The target was a response regulator transcription factor from an unclassified Bradyrhizobium, possibly a single domain of that protein.

Target sequence: MQACDHIIIVDDDPSILKAVARLLRREGYKPVPFSSVTAFKANAELERAACVILDINLQDGSGIELRQYLNASRADVPVIFITGNEEPAVRQAALNAGCVALVSKPFSASELLVPIKKAVGA

Starting binder sequence: MKKLSKKEQETREFMRVYFELEDIAVANGDLDALKALEEIYEKLPEEVREKFDAAYKERKKAQ

Backbone model:
Amino acid sequence: MQACDHIIIVDDDPSILKAVARLLRREGYKPVPFSSVTAFKANAELERAACVILDINLQDGSGIELRQYLNASRADVPVIFITGNEEPAVRQAALNAGCVALVSKPFSASELLVPIKKAVGA
Amino acid sequence: MKKLSKKEQETREFMRVYFELEDIAVANGDLDALKALEEIYEKLPEEVREKFDAAYKERKKAQ
Repeated sequence: MQACDHIIIVDDDPSILKAVARLLRREGYKPVPFSSVTAFKANAELERAACVILDINLQDGSGIELRQYLNASRADVPVIFITGNEEPAVRQAALNAGCVALVSKPFSASELLVPIKKAVGA
Repeated sequence: MKKLSKKEQETREFMRVYFELEDIAVANGDLDALKALEEIYEKLPEEVREKFDAAYKERKKAQ
């Protein structure tokens, strides 16, 4: 049963969660949305994740800290960051933490889908 | 192929229209429309959601 076809998305904006979930379902993936760092850490099934999409700024923490959290168990999982705050130091920290892409908000469907398809083995 | 029941015909027509709206929303980059479509999907009966999921998997195989 160990197929990796889930894509996790962590963002505290419910509009982003729903729009991204729709895009992922359209591509045949199971979206697994979380609205917080706490919910992600408590509930995520990392072994089934083909990709993790992380908003950098979350109300209860940072997507960069979540990337570091992933290093403990799934360092191999592809990560895509999304961000609305363009401070150069924050962007550099995200790139240094490791990701397939860093996507700026607001984004089009293609700006997210292209890196997703790259991350999951296209 | 068997003739579909009225309920099955209604579901297929709904899905066809849904997919058309979804494709338009993606082509236009319309995240509000995508959000609305996901909200509709979440309210569907589980058996209908499973039909959507199966349809998407078939699309992925065809690629």

All structures and all effects of mutations described here were computed predictions, not measurements.

Y18F/Y56S was predicted to come out ahead of the starting design. The binder's Y18 (helix 1) and Y56 (helix 3) had each hydrogen-bonded to target R22, with Y56 also lying against R25 and R26. F18 kept its ring against R22, S56 only grazed R25 and R26, and binder L31 picked up a contact with target F107. The tyrosine hydrogen bonds therefore appeared dispensable, though neither mutation could be credited alone. This variant became the running best.

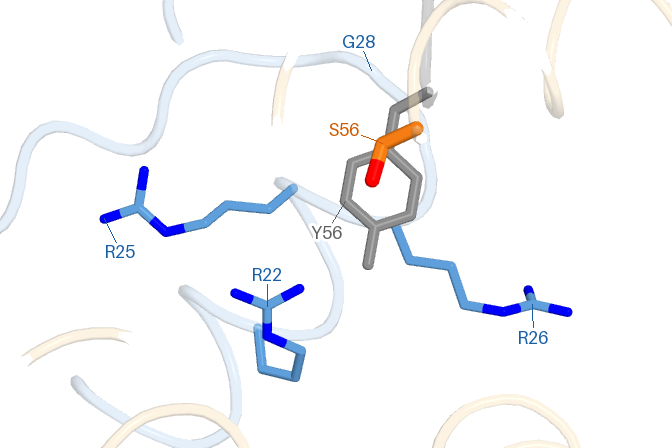
Y56S beside target R22, R25, R26 and G28, with the old side chain in gray, the new one in orange and target residues in blue. Each close-up shows one of several predicted models, with close polar atoms joined by dashes; the text goes by what most predictions agree on, which may be fewer bonds.

E22N/K60E pushed predicted binding sharply downward, leaving no reliable pose. The binder's E22, on helix 1, had formed salt bridges with target R22 and R26, and K60, on helix 3, had rested against target E27. Asparagine removed the charge that matched the arginines, while glutamate at 60 would have put acid beside acid. Either could have contributed.

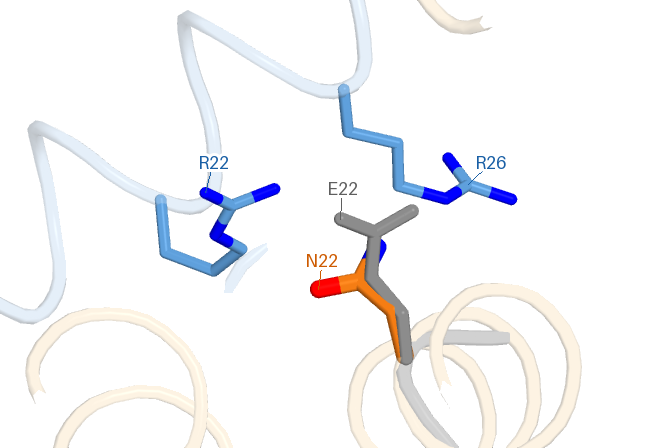
E22N with target R22 and R26, the variant overlaid on the earlier design's pose.

F18Y/D23N seemed to hurt modelled binding badly, and the binder could not be placed with confidence. Its F18 had lain against target R22, and D23, on helix 1, had paired with target R26. Since the starting design had docked with a tyrosine at 18, the neutralized aspartate was the likelier cause, although D23N was not tried alone.

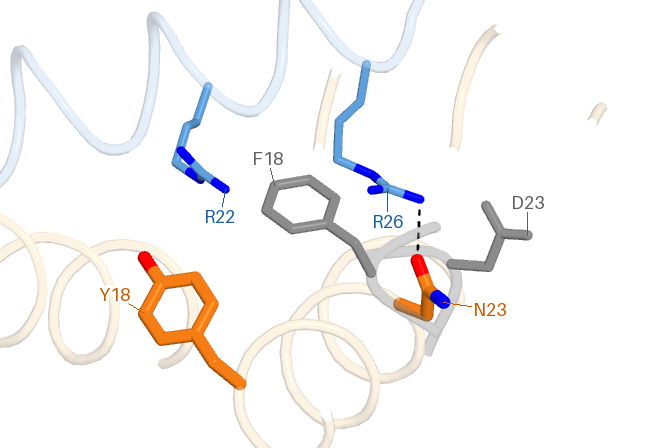
D23N and F18Y with target R22 and R26.

Under E38Y/K60N, predicted affinity fell far below that of the running best. The binder's E38, on helix 2, had reached across target K18, A21, R22 and R25 and formed salt bridges with the arginines. In a shifted pose, Y38 lay against S15, K18 and A19 instead, and N60 had no stable partner. Binder K35 and E42 met target I16 and P14, while F18 lost R22 and E22 lost R26. The shift suggested that the glutamate had helped hold the binder in register.

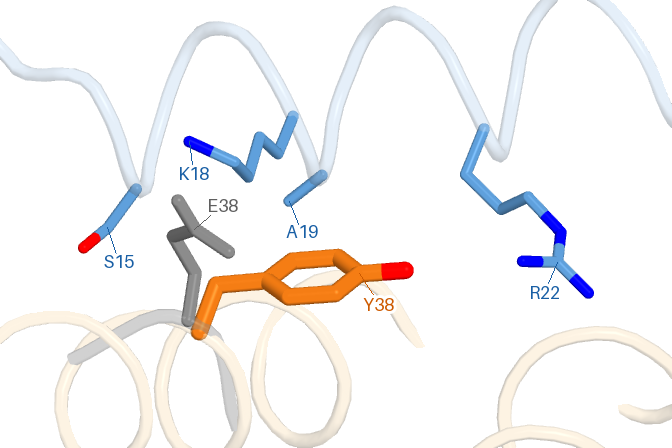
E38Y with target S15, K18, A19 and R22, the old binder overlaid on the new pose.

With E38L/E39S, the binder was expected to bind much worse, and no dependable pose emerged. Leucine offered hydrocarbon for packing but no charge for target R22 and R25. Serine at the next position on helix 2 removed an acidic side chain that had rested on target K18. Stripping negative charge from opposite such a basic surface was a plausible explanation.

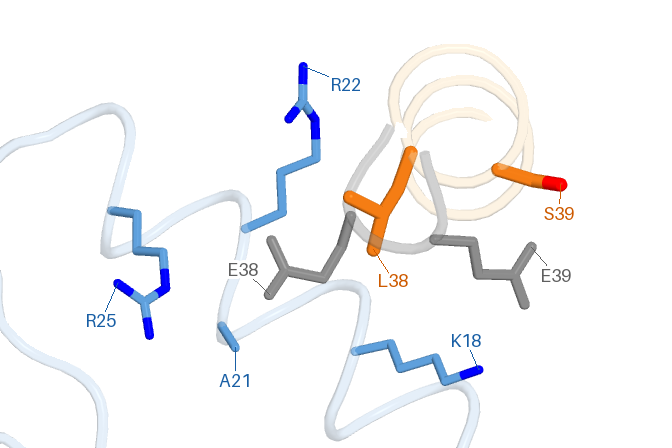
E38L and E39S with target K18, A21, R22 and R25.

L34D/E38Y left the binder predicted to bind far less readily, with its placement uncertain. The binder's L34, on helix 2, had nestled against target A19, R22 and L23, a largely nonpolar patch where a carboxylate would be costly to bury. Tyrosine at 38 also removed the charge pairing with target R22 and R25, so the effect of L34D could not be separated out.

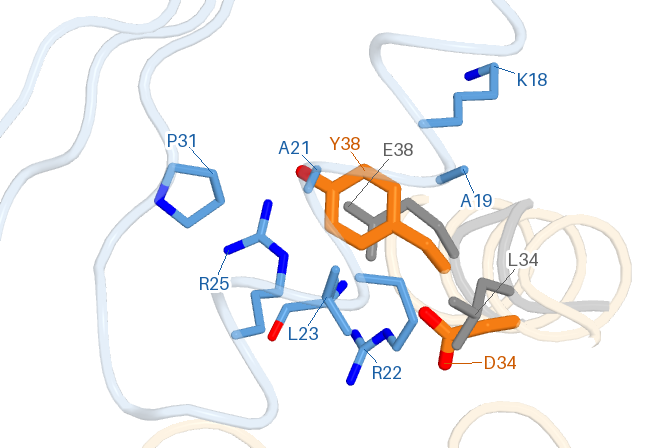
E38Y and L34D with target K18, A19, A21, R22, L23, R25 and P31, the variant overlaid on the earlier design's pose.

E22D/Y41F was predicted to finish far behind the running best. The binder's shorter D22 kept a salt bridge to target R22 and still touched R26, but no longer formed a salt bridge with it. On helix 2, Y41 had lain against target R22 and R25, whereas F41 met only R25. New contacts from binder K35 to target A19, and from S56 to the backbone of R25, evidently did not compensate.

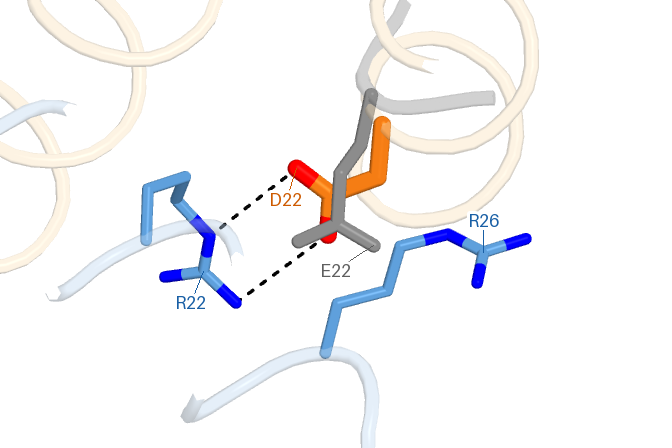
E22D with target R22 and R26.

E22D/E39Y drove modelled binding steeply down. The binder's D22 again touched target R22 and R26 but formed a salt bridge only with R22. Y39 hardly reached target K18, binder E42 settled against that lysine, and Y41 lost R22. Both E22D variants had lost the R26 salt bridge, suggesting that glutamate's extra methylene was needed to span the arginines, though each carried another mutation.

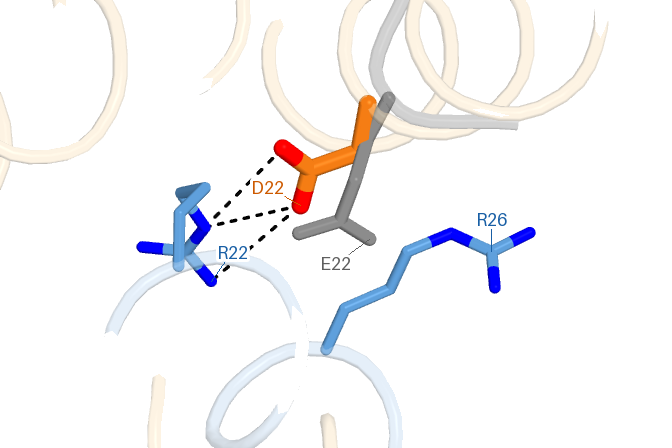
E22D shown against target R22 and R26.

K35A/K60A appeared to help predicted binding. In the running best, the binder's K35, on helix 2, had hydrogen-bonded to target S15 and lain against S15 and K18. A35 gave up the hydrogen bond but kept the packing and added A19, while A60 still touched target E27. Removing a lysine from beside target K18 may have eased repulsion and allowed a closer fit, and both mutations made the binder less positive. Their shares in the gain were unresolved. The variant became the running best, carrying Y18F/Y56S with it.

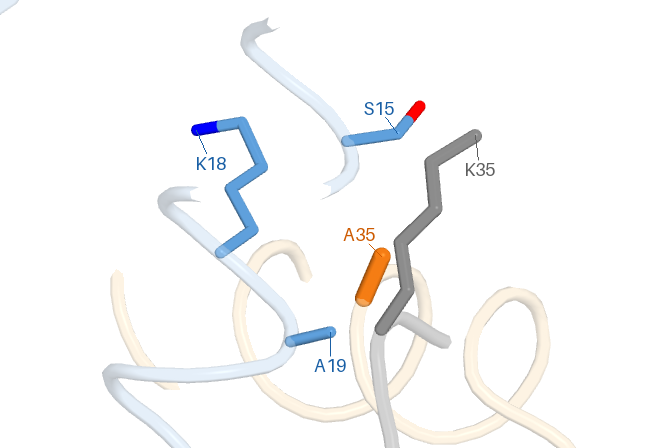
K35A with target S15, K18 and A19.

Under L37D/D53E, computed affinity dropped a long way. On helix 2, the binder's D37 touched target R22 as L37 had, but formed no salt bridge. On helix 3, D53 had only brushed target R25 and E53 made no lasting contact, while S56 came to rest on R26. These small differences did not explain so large a loss. One possibility was that leucine supported the binder's own helix packing, which aspartate would do poorly.

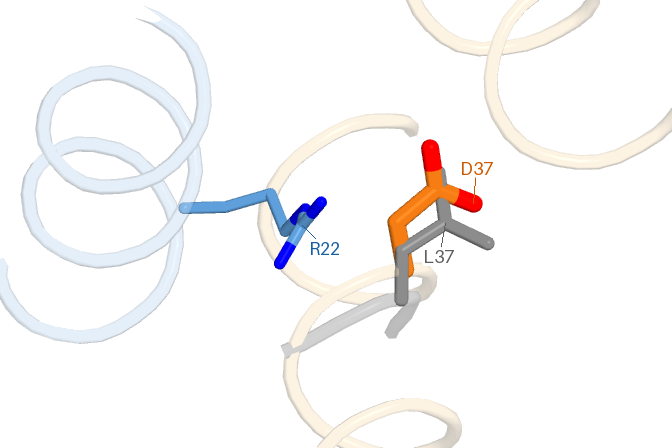
L37D with target R22.

L34Q/A60M was expected to make the binder bind much worse. Its Q34 still met target A19, R22 and L23, and M60 still met E27, but the pose shifted, separating binder L31 from target F107 and E39 from K18. Glutamine had placed a polar amide on the patch that leucine covered. Together with the L34D variant, this pointed to a preference for a hydrophobic side chain at 34, although the bulkier methionine could also have contributed.

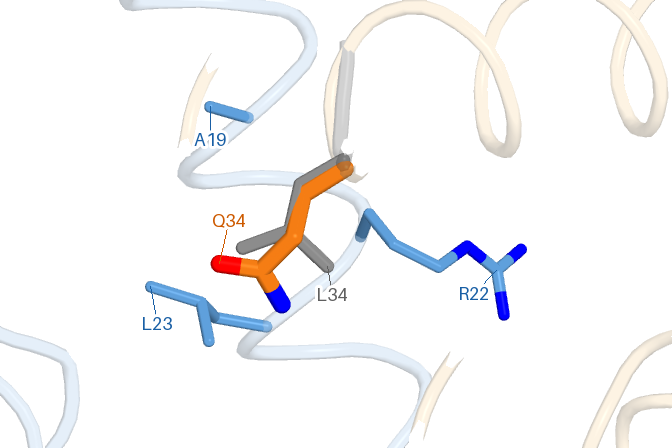
L34Q with target A19, R22 and L23.

With A35W/E39Y in place, the binder was predicted to engage the target far less readily. Its W35 touched target S15 and K18 but lost A19, and Y39 lay against K18 without glutamate's complementary charge. The large rings gained no new partners, and tryptophan may have kept helix 2 from settling as closely as alanine had allowed.

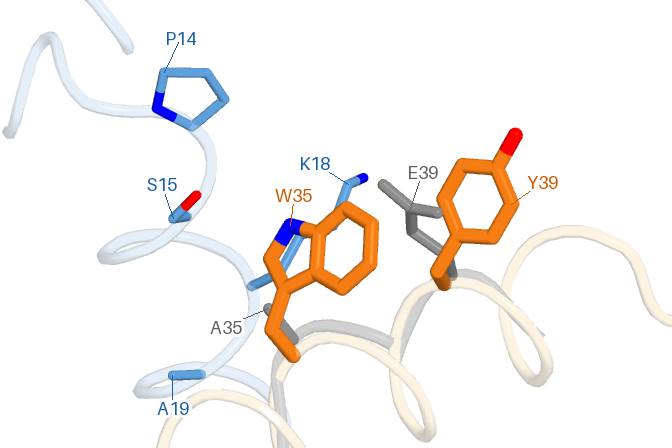
A35W and E39Y with target P14, S15, K18 and A19.

E22Y/Y41N came out far behind the running best in the prediction, without a credible pose. Tyrosine at binder position 22 could not replace the salt bridges to target R22 and R26. The binder's Y41 had lain against those of the target's arginines nearest it, R22 and R25, and in the running best also hydrogen-bonded to R25. Asparagine was probably too short to do the same, so both mutations threatened the hold on the arginines.

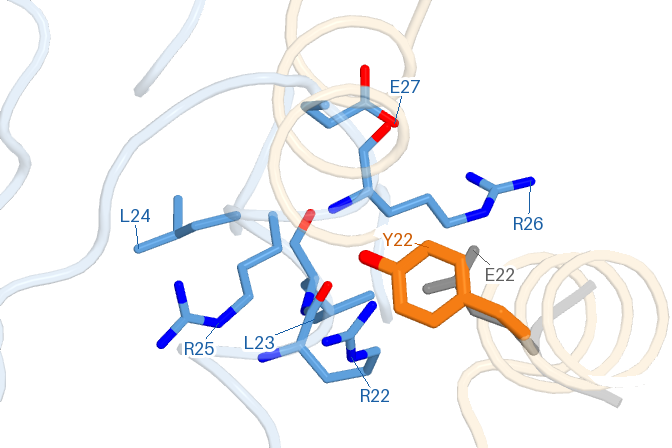
E22Y with target R22, L23, L24, R25, R26 and E27, the variant overlaid on the earlier design's pose.

V26L/L37V pushed predicted binding downward, though less severely than most mutations so far. The binder's L26, on helix 1, lay against target R26 as valine had, and V37 kept leucine's contact with R22. The contacts thus offered no explanation. Both positions stayed hydrophobic, so side-chain shape, or valine's weaker helix propensity at 37, may have mattered.

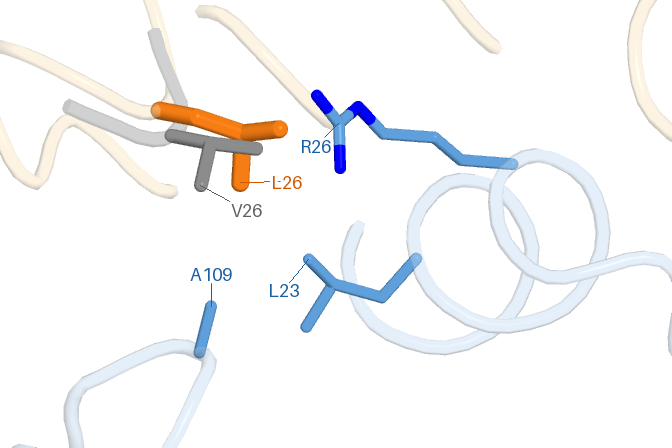
V26L with target L23, R26 and A109.

A35L/Y41L looked very damaging to modelled binding. Like tryptophan and lysine, leucine at binder position 35 touched target S15 and K18 but missed A19. L41 lost R25 and only grazed R22. Binder V26 and L31 gained contacts with target L23 and S108, and G29 made a backbone hydrogen bond with A109. However, binder E22 lost its salt bridge to R26, L34 left A19 and L37 left R22. The gains at the edge apparently could not pay for a loosened center.

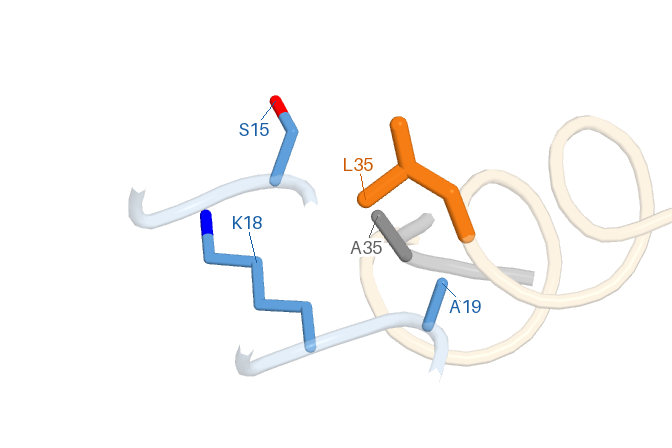
A35L with target S15, K18 and A19.

Under E38D/S56Y, predicted affinity moved sharply downward. The binder's D38 kept target K18 and the salt bridge to R22 but fell short of A21 and R25. The restored Y56 hydrogen-bonded to R22 and lay against R25 and R26, as at the start. Meanwhile binder L37 lost R22, E42 lost its salt bridge to K18, and A60 lost E27. Charge alone seemed insufficient at 38, and the tyrosine's extra contacts did not rescue the variant.

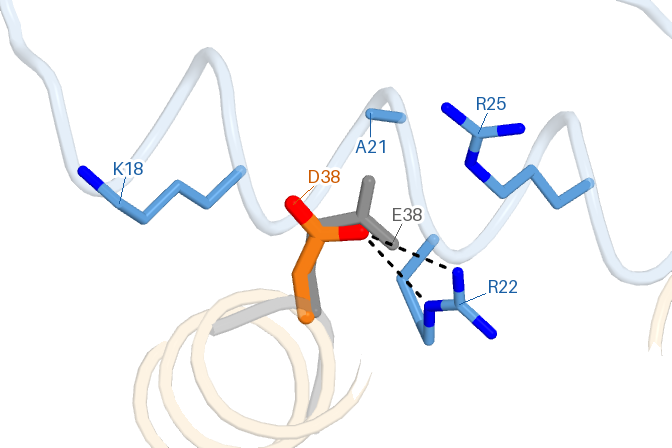
E38D with target K18, A21, R22 and R25.

With E22A/A60H, the binder was expected to bind far worse, and its pose could not be trusted. Alanine removed the binder's salt bridges to target R22 and R26, while histidine added bulk where A60 had touched target E27. Asparagine, tyrosine and alanine at 22 had now each left the binder without a clear pose, beside different partner mutations, whereas aspartate had preserved one. That pattern implicated the negative charge.

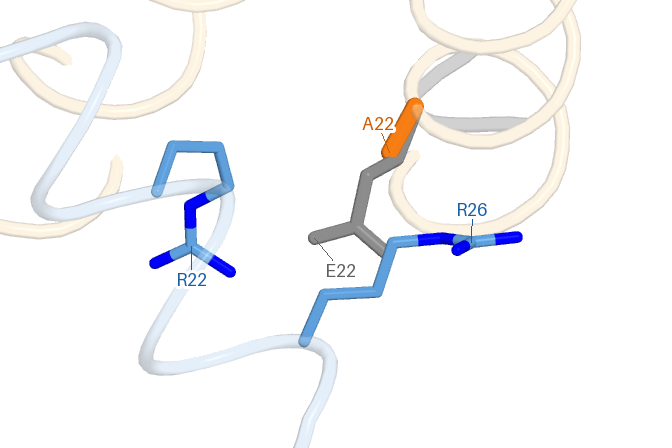
E22A with target R22 and R26, the variant overlaid on the earlier design's pose.

F18Y/E38D left the binder binding less readily in the prediction. Its Y18 regained the hydrogen bond to target R22, but D38 merely touched K18 and R22, with no salt bridge. Binder E39 gained a salt bridge to K18, while E22 and Y41 lost packing on R22 and A35 lost A19. The drop was smaller than with E38D/S56Y, but in both variants aspartate failed to reach R25, suggesting that length mattered here too.

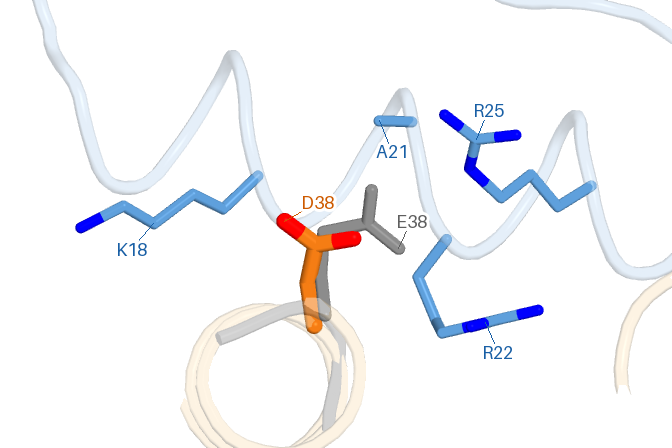
E38D shown against target K18, A21, R22 and R25.

L31K/E42G was predicted to land far behind the running best, with no convincing pose. On helix 2, the binder's L31 had rested on target A19 and F107, and E42 had paired with K18. Lysine brought a charge to a nonpolar spot, while glycine removed the acid and could have weakened the helix. Either might have accounted for the loss.

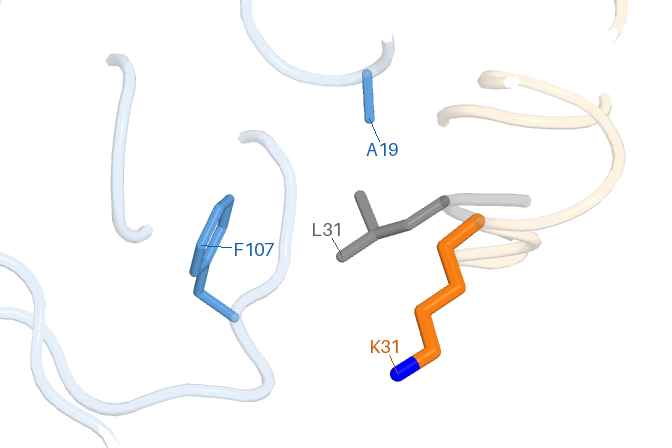
L31K with target A19 and F107, the variant overlaid on the earlier design's pose.

The best design overall was Y18F/K35A/Y56S/K60A. It was predicted to bind far better than the starting design, with a confidently modelled interface.

Final binder sequence: MKKLSKKEQETREFMRVFFELEDIAVANGDLDALAALEEIYEKLPEEVREKFDAASKERAKAQ

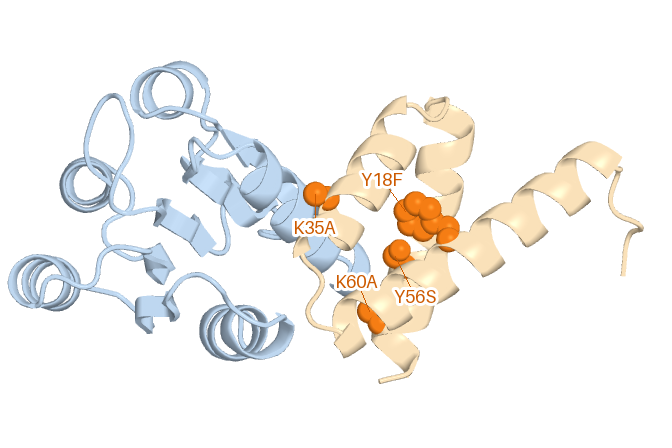
The final complex, with the target in pale blue, the binder in pale orange and side chains that differ from the start as orange spheres.

The predictions favored a binder that met the target's basic helix face, made up of K18, R22, R25 and R26, with acids of the right reach. Binder E22 and E38 appeared to carry the interface, E22 pairing with target R22 and R26, and E38 with R22 and R25. Binder D23 supported them at target R26, as did E39 and E42 at K18. Around these charges, the favored binder had hydrophobic L31 and L34 over target A19, L23 and F107, with F18 and L37 against R22, V26 against R26, and Y41 packing on and hydrogen-bonding to R25. Small side chains were favored at binder positions 35, 56 and 60.

Since mutations were always tested in pairs, these preferences remained inferences. The predictions argued against shortening or neutralizing the binder's E22 and E38, putting polar or charged residues at 31, 34 or 37, replacing Y41, or adding bulk at 35. Extra hydrogen bonds and peripheral contacts did not make up for a weaker predicted hold on the target's arginines.